# A nanobody against a Kocuria polyketide cyclase

The target was a polyketide cyclase from Kocuria: MAEDPEKQWQHSDSIDIVVEPEVLYDMVTNPKRIGEWSPICRGGEWKNSGTGKVGDVFTGRNVVGDVEWTTISEVLVADHPREFAWLVAPDLGGVARWSYIIEPTDNGSRLTETWHVLPTGREWLRKNRGEDAPDKRREAARRGIPETLAAIKRVAENEAANGC

The binder began as this nanobody: EVQLVESGGGLVQPGGSLRLSCTTSTSSIHFDSMGWYRQAPGKQRELVASITSEGRTKYADSMKGRFTISRDNARNTVFLEMNNLTTEDTAVYYCNAERILGILPDAYYWGQGTQVTVSS

Here is the predicted structure of the unmutated complex.
């Protein structure tokens, strides 16, 4: 009871980026660009002419070696330029919630990436990946989120430098 | 194509030791987790041990203290040191590797297995 069981199902981290919040938001919310900073996702597309509004759906094409799969995500929050959040696998009731939170700083932006496993995703993982799945997934997020943030920083700051 | 190949199995007397190795066909994929499972005749496949890229280990209760898992991240290789073997450890041992992208699905690979037989 004293221990919060929700901690094993979530993680977040932040990075400072020397790019204005509006520019950063437009970059990180474009599915076609995900492959520029993701080690796994090669890119994505808005479905049905989506433009990044709440309720819009986008895909992501993921490749690791010879394994390939598509994720489908629904936008939950689109508060330009401050927050963009999405729900993975909405057809299953949502297995995970991800977000980017962007706060202005004196020199640009602070970008926070959040990840939260939802009850449907928790049940699937325990049933299909065993008792150590929560710890493995959180450890992967603890490693993967900072790496993704660092890659986003490199892309955003390189574009700003080249634009000058 | 990603391939996992186990080696180091064989016949050993009770009380003996073996060291299993699992090599992968690639060093360019980061695996978040690697591990060993086993399956005895007529039984379901069960976890023996797993290890994350950061070094966190998990052992099945019956193997704790006798088995040690380790990995070489640079070579994408995982090892299982097995000591004080008994006839109940007789099984096919499978290597596993996993690349985790959030929740599901993920990239999940199995080797073909190596036989371990503990017999007098």
């Amino acid at each position: 009871m004293a221990e919060d069981p929700e901690k094993q199902w979530q993680h977040s981290d932040s990075i400072d980026i020397v790019v204005e919040p509006e520019v950063l938001y437009d970059m990180v919310t474009n599915p076609k660009r995900i492959g520029e900073w993701s080690p796994i996702c090669r890119g994505g597309e808005w479905k049905n002419s989506g433009t990044g509004k709440v309720g819009d759906v986008f895909t992501g094409r993921n490749v690791v070696g010879d394994v390939e799969w598509t994720t489908i995500s629904e936008v939950l929050v689109a508060d330009h330029p401050r927050e963009f959040a999405w729900l993975v696998a909405p057809d299953l009731g949502g297995v995970a919630r991800w977000s980017y939170i962007i706060e202005p700083t004196d020199n640009g932006s602070r970008l926070t990436e959040t990840w939260h496993v939802l009850p449907t995703g928790r049940e699937w993982l325990r049933k299909n990946r065993g008792e150590d799945a929560p710890d493995k997934r959180r450890e992967a997020a603890r490693r993967g989120i900072p790496e993704t943030l660092a890659a986003i920083k490199r892309v955003a700051e390189n574009e700003a430098a080249n634009g000058c | 194509e990603v391939q996992l190949v186990e080696s180091g199995g064989g016949l050993v007397q009770p009380g003996g030791s073996l060291r299993l190795s699992c090599t992968t066909s690639t060093s360019s994929i980061h695996f978040d987790s690697m591990g060993w499972y086993r399956q005895a005749p007529g039984k379901q496949r069960e976890l023996v041990a797993s290890i994350t890229s950061e070094g966190r280990t998990k052992y099945a209760d019956s193997m704790k203290g006798r088995f040690t898992i380790s990995r070489d991240n640079a070579r994408n290789t995982v090892f299982l040191e097995m000591n004080n073997l008994t006839t109940e450890d007789t099984a096919v041992y499978y290597c596993n590797a996993e690349r985790i992208l959030g929740i599901l699905p993920d990239a999940y690979y199995w080797g073909q297995g190596t036989q371990v037989t503990v017999s007098s």

Residues are numbered sequentially along each chain, not by an antibody scheme. All structures and outcomes were computed, so experiments might show different effects on binding.

The target site combined nonpolar strand residues, including V64, V67, W69, V95, A96 and V117, with helical residues. These included W124, L125 and a charged series: R129, D132, D135, K136, R137, R138, E139, R142 and R143. The starting nanobody, the first baseline, could not be placed reliably on the target.

## The CDR2 and CDR3 loops

The first mutant carried I103L in CDR3, where the isoleucine had no assignable partners. It came out behind in the prediction. Its placement also remained uncertain, so contacts could not explain the difference.

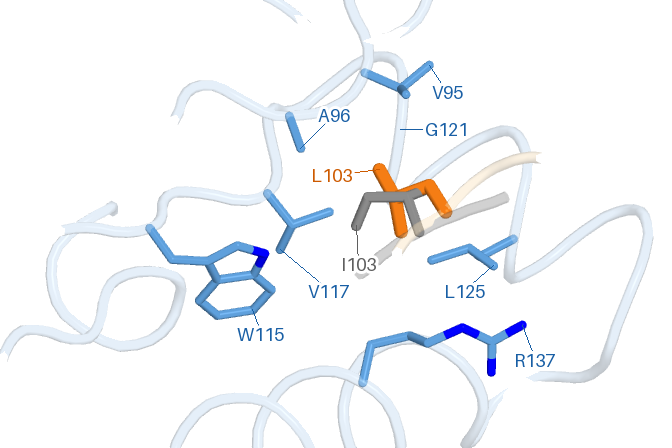
Binder edit I103L near target V95, V117 and R137, with the old side chain gray, the new one orange and target residues blue. Here and below, any dashes link polar atoms that lie close in one sampled model; a bond that most other predictions lack is treated as absent in the text.

E54R reversed a charge in CDR2, again at a residue without known contacts. Predicted binding was reduced. No dependable binding geometry emerged to suggest why.

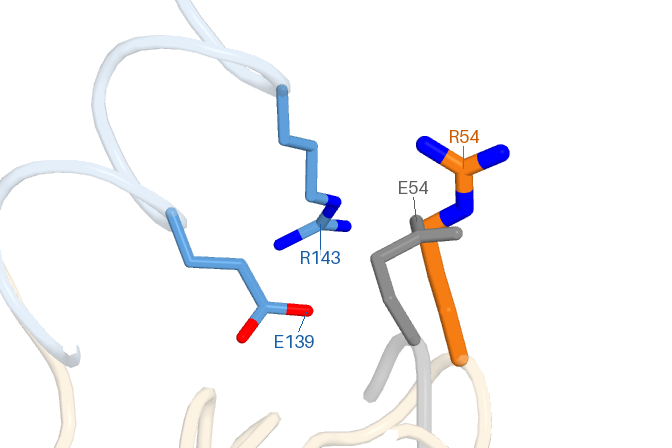
Binder edit E54R with target E139 and R143.

D106E lengthened an acidic CDR3 side chain whose partners were likewise undefined. The edit was predicted to improve binding and entered the baseline. The nanobody now had a defined position, with its E106 forming salt bridges to target R129 and R137. The extra methylene probably let the carboxylate reach both arginines.

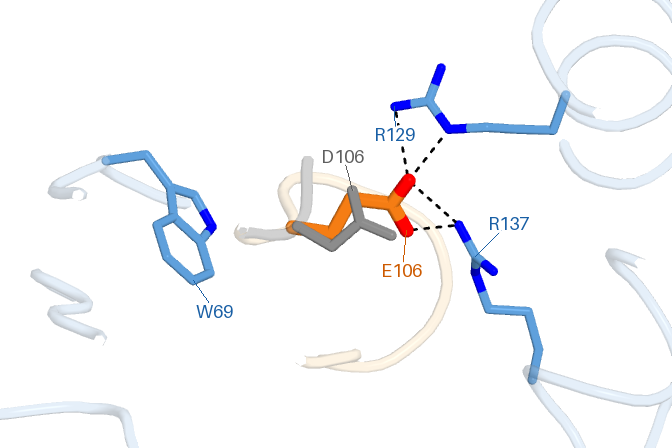
Binder edit D106E with target W69, R129 and R137.

G102D replaced a glycine whose backbone hydrogen-bonded to target R137. This mutant fell far behind in the prediction and could no longer be placed with confidence. In this baseline, the loop may have needed glycine's flexibility or small size.

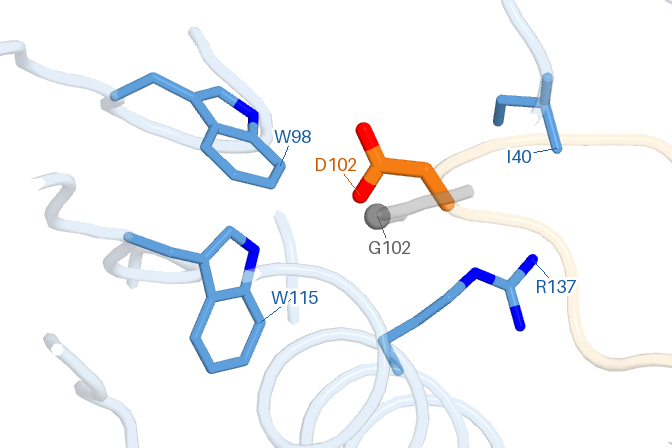
Binder edit G102D with target I40, W98, W115 and R137.

## The surface around target W69

P105V replaced a proline that lay against target W69 and made a backbone hydrogen bond to it. Predicted binding was greatly improved, and the mutant became the baseline. The valine still touched W69, without the hydrogen bond, and the nanobody shifted. Binder L101 gained target V64 and V67, and binder E54 formed a salt bridge with target R142. Binder D32, S33 and S50 gave up interactions with target A140, K136 and D132, respectively. Releasing proline's backbone constraint may have allowed a better overall fit.

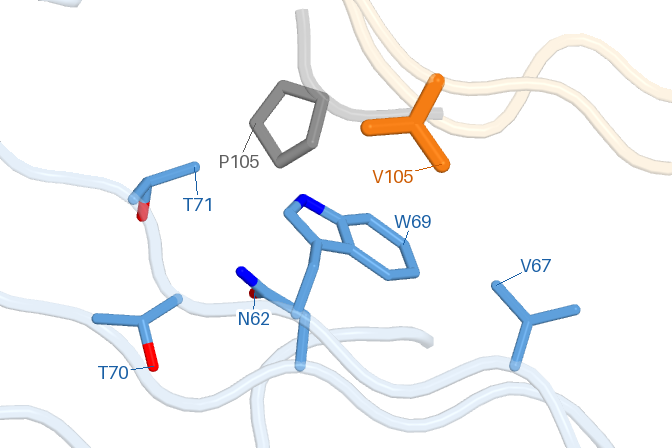
Binder edit P105V with target N62, V67, W69 and T71.

L101V shortened the leucine resting on target V64, V67 and W69. It was predicted to impair binding. The valine missed V67, and binder I103 lost target L125, suggesting that leucine's reach helped seat the loop across the nonpolar surface.

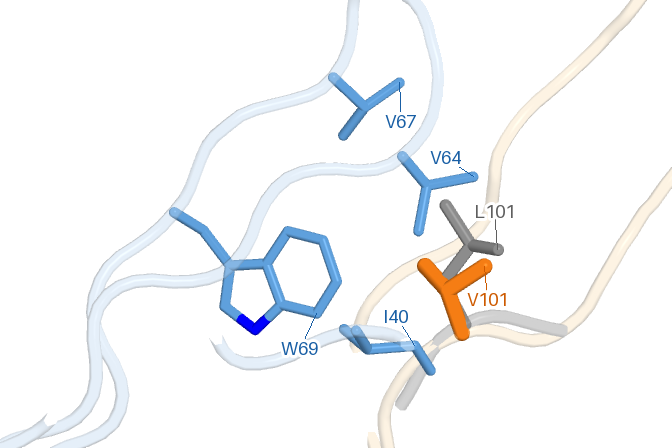
Binder edit L101V with target V64, V67 and W69.

V105Q put a polar amide in place of the valine contacting target W69. Predicted binding was essentially unchanged, and valine stayed. Glutamine also lay against the tryptophan, consistent with the idea that removing proline mattered more than introducing valine specifically.

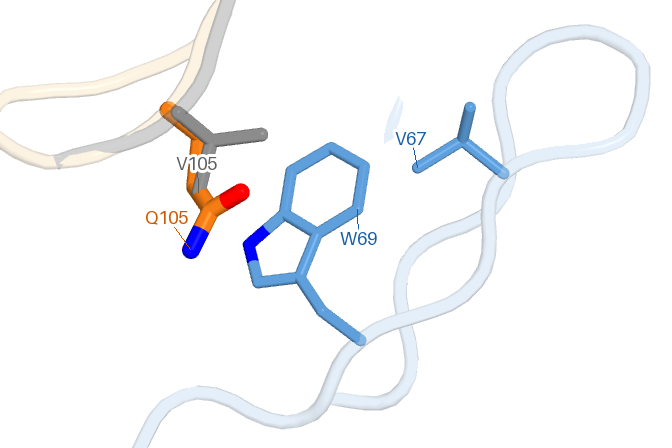
Binder edit V105Q with target V67 and W69.

## The helix face at target K136

S33M enlarged a CDR1 serine that only grazed target K136. The edit was predicted to be deleterious. Methionine made fuller contact with the lysine, but binder T52 lost its packing against target K136 and E139 and its hydrogen bond to E139. The added bulk probably displaced a useful neighbor.

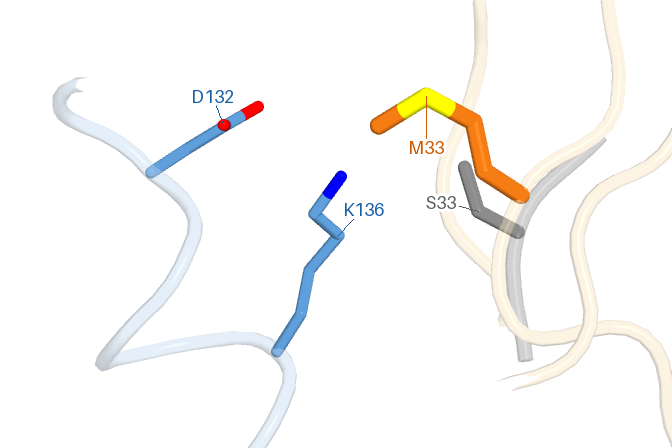
Binder edit S33M with target D132 and K136.

E98R reversed the charge of a CDR3 glutamate that formed a salt bridge with target K136. Predicted binding was sharply reduced. The arginine lay against the lysine, bringing like charges together. Binder T52 again lost target E139, although binder E106 gained packing against target R137. Turning attraction into repulsion was the likely main cost.

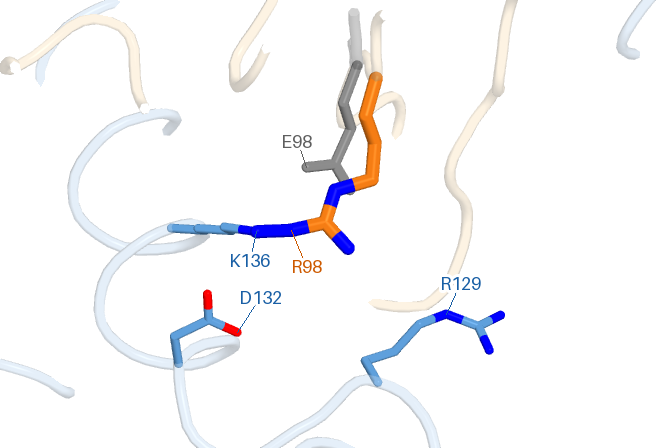
Binder edit E98R with target R129, D132 and K136.

## The CDR3 tip and neighboring CDR1

I103F replaced an isoleucine that touched target V95, V117 and L125 and hydrogen-bonded through its backbone to R137. It was predicted to be neutral and was not retained. Phenylalanine preserved those interactions and added target A96 and G121, while binder L104 reached target L92. The pocket apparently had room for a ring, but the added contacts brought no clear benefit.

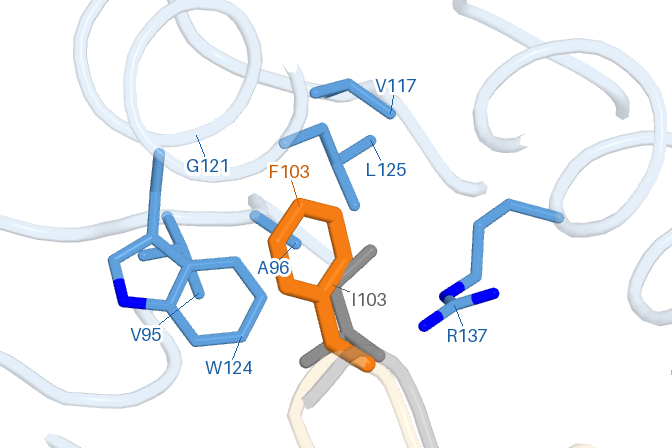
Binder edit I103F with target V95, A96, V117, G121 and L125.

G102D was tried again, now in the baseline containing V105, where the glycine only brushed target R137. The mutant came out ahead in the prediction and became the baseline. Aspartate packed against target W69 and hydrogen-bonded to it. Binder I103 gained target A96, and binder L104 took over its contact with target L125. Binder T52 lost target K136, and binder R56 lost a salt bridge to target D135. The shift accompanying P105V had probably put position 102 where a carboxylate could find a partner, which would explain the opposite outcomes of the same edit.

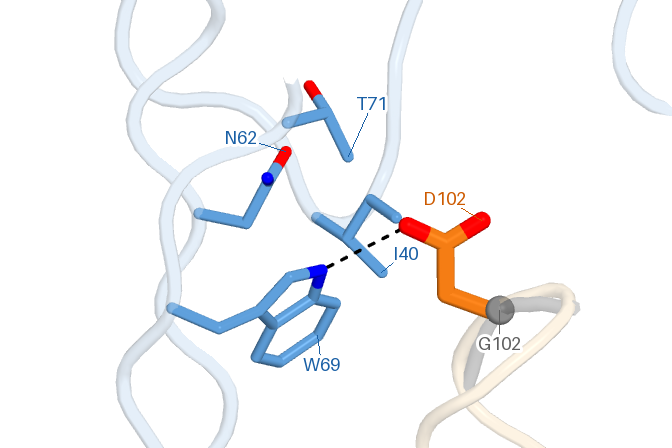
Binder edit G102D with target I40, N62, W69 and T71.

S33A removed the hydroxyl from the serine still at the edge of target K136. Predicted binding stayed about the same, and serine was kept. Alanine touched the lysine just as lightly. Taken with S33M, this suggested that small size mattered more than the hydroxyl.

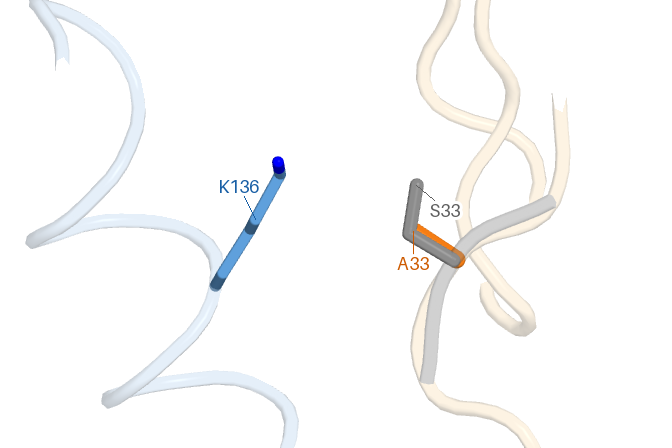
Binder edit S33A with target K136.

I103L also returned, with the isoleucine now nestled against target V95, A96, V117 and R137. The edit was predicted to impair binding. Leucine kept the backbone hydrogen bond to R137 but traded packing against V117 and R137 for target V88, while binder L104 lost target L125. Because the larger phenylalanine had been tolerated in the preceding baseline, shape seemed a likelier cause than size.

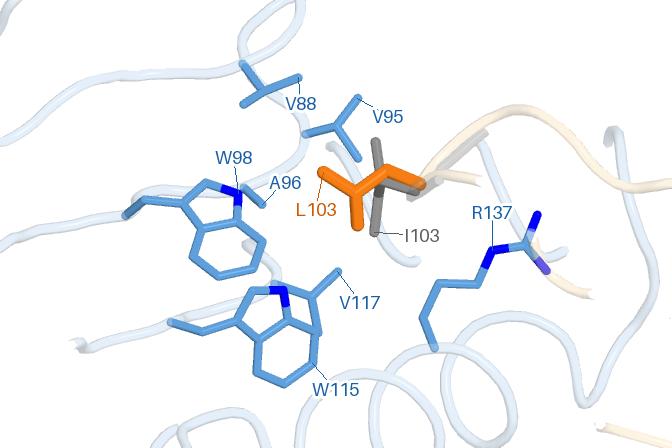
Binder edit I103L with target V88, V95, A96, V117 and R137.

## The charged rim

R56K replaced a CDR2 arginine that lay against target D135 and formed a salt bridge with E139, close to the like-charged R138. This mutant came out behind in the prediction. Lysine paired with D135 instead. Binder S53 and E54 gained hydrogen bonds to target E139, but binder I103 lost packing against target V95, A96 and R137. The change of partner may have tilted CDR3 away from its pocket.

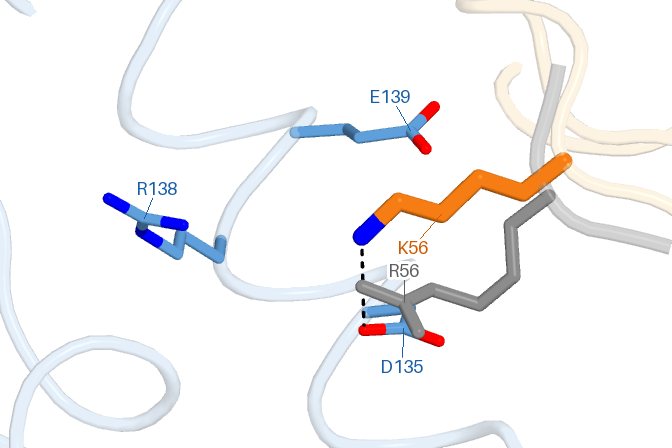
Binder edit R56K with target D135, R138 and E139.

Y108D substituted an acid for a CDR3 tyrosine in marginal contact with target R129. It was predicted to be neutral and was not carried forward. Aspartate found no stable partner, and binder L104 lost target L125. The short side chain was probably too distant to exploit the arginine's charge.

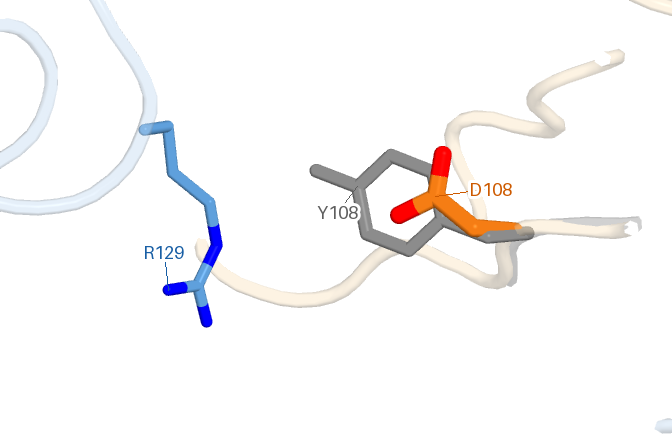
Binder edit Y108D with target R129.

## The interface as a whole

The best design combined G102D, P105V and D106E: EVQLVESGGGLVQPGGSLRLSCTTSTSSIHFDSMGWYRQAPGKQRELVASITSEGRTKYADSMKGRFTISRDNARNTVFLEMNNLTTEDTAVYYCNAERILDILVEAYYWGQGTQVTVSS

It came out far ahead of the starting nanobody in the prediction, with a confidently modelled interface.

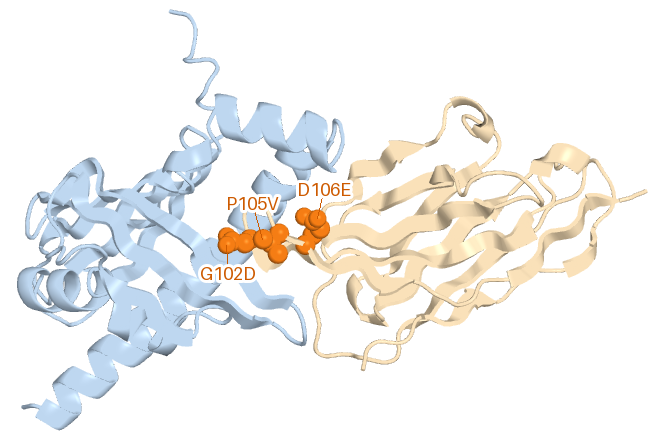
The whole final complex, with the target pale blue, the binder pale orange and the side chains changed from the start as orange spheres.

The predictions favored a binder whose CDR3 combined a nonpolar tip with acidic flanks. At the tip, they preferred leucine at 101, spanning target V64, V67 and W69, and isoleucine or phenylalanine at 103, against target V95 and V117. Valine or glutamine suited position 105 beside target W69, and aspartate at 102 was favored only after P105 had been replaced. On the flanks, glutamates at 98 and 106 met target K136 and the R129–R137 pair, respectively.

Outside CDR3, the predictions favored a small residue at binder position 33 and arginine at 56, facing target E139. Binder E54 paired with target R142. Binder H30, T52, I100 and L104 also lined the interface but were never varied.

The choices disfavored in the models were arginine at binder position 98 or, in the starting design, 54; methionine at 33; and proline at 105. Even conservative alternatives, namely lysine at 56, valine at 101, leucine at 103 and aspartate at 106, reduced predicted binding, suggesting that this site selected for reach and shape as well as charge and hydrophobicity.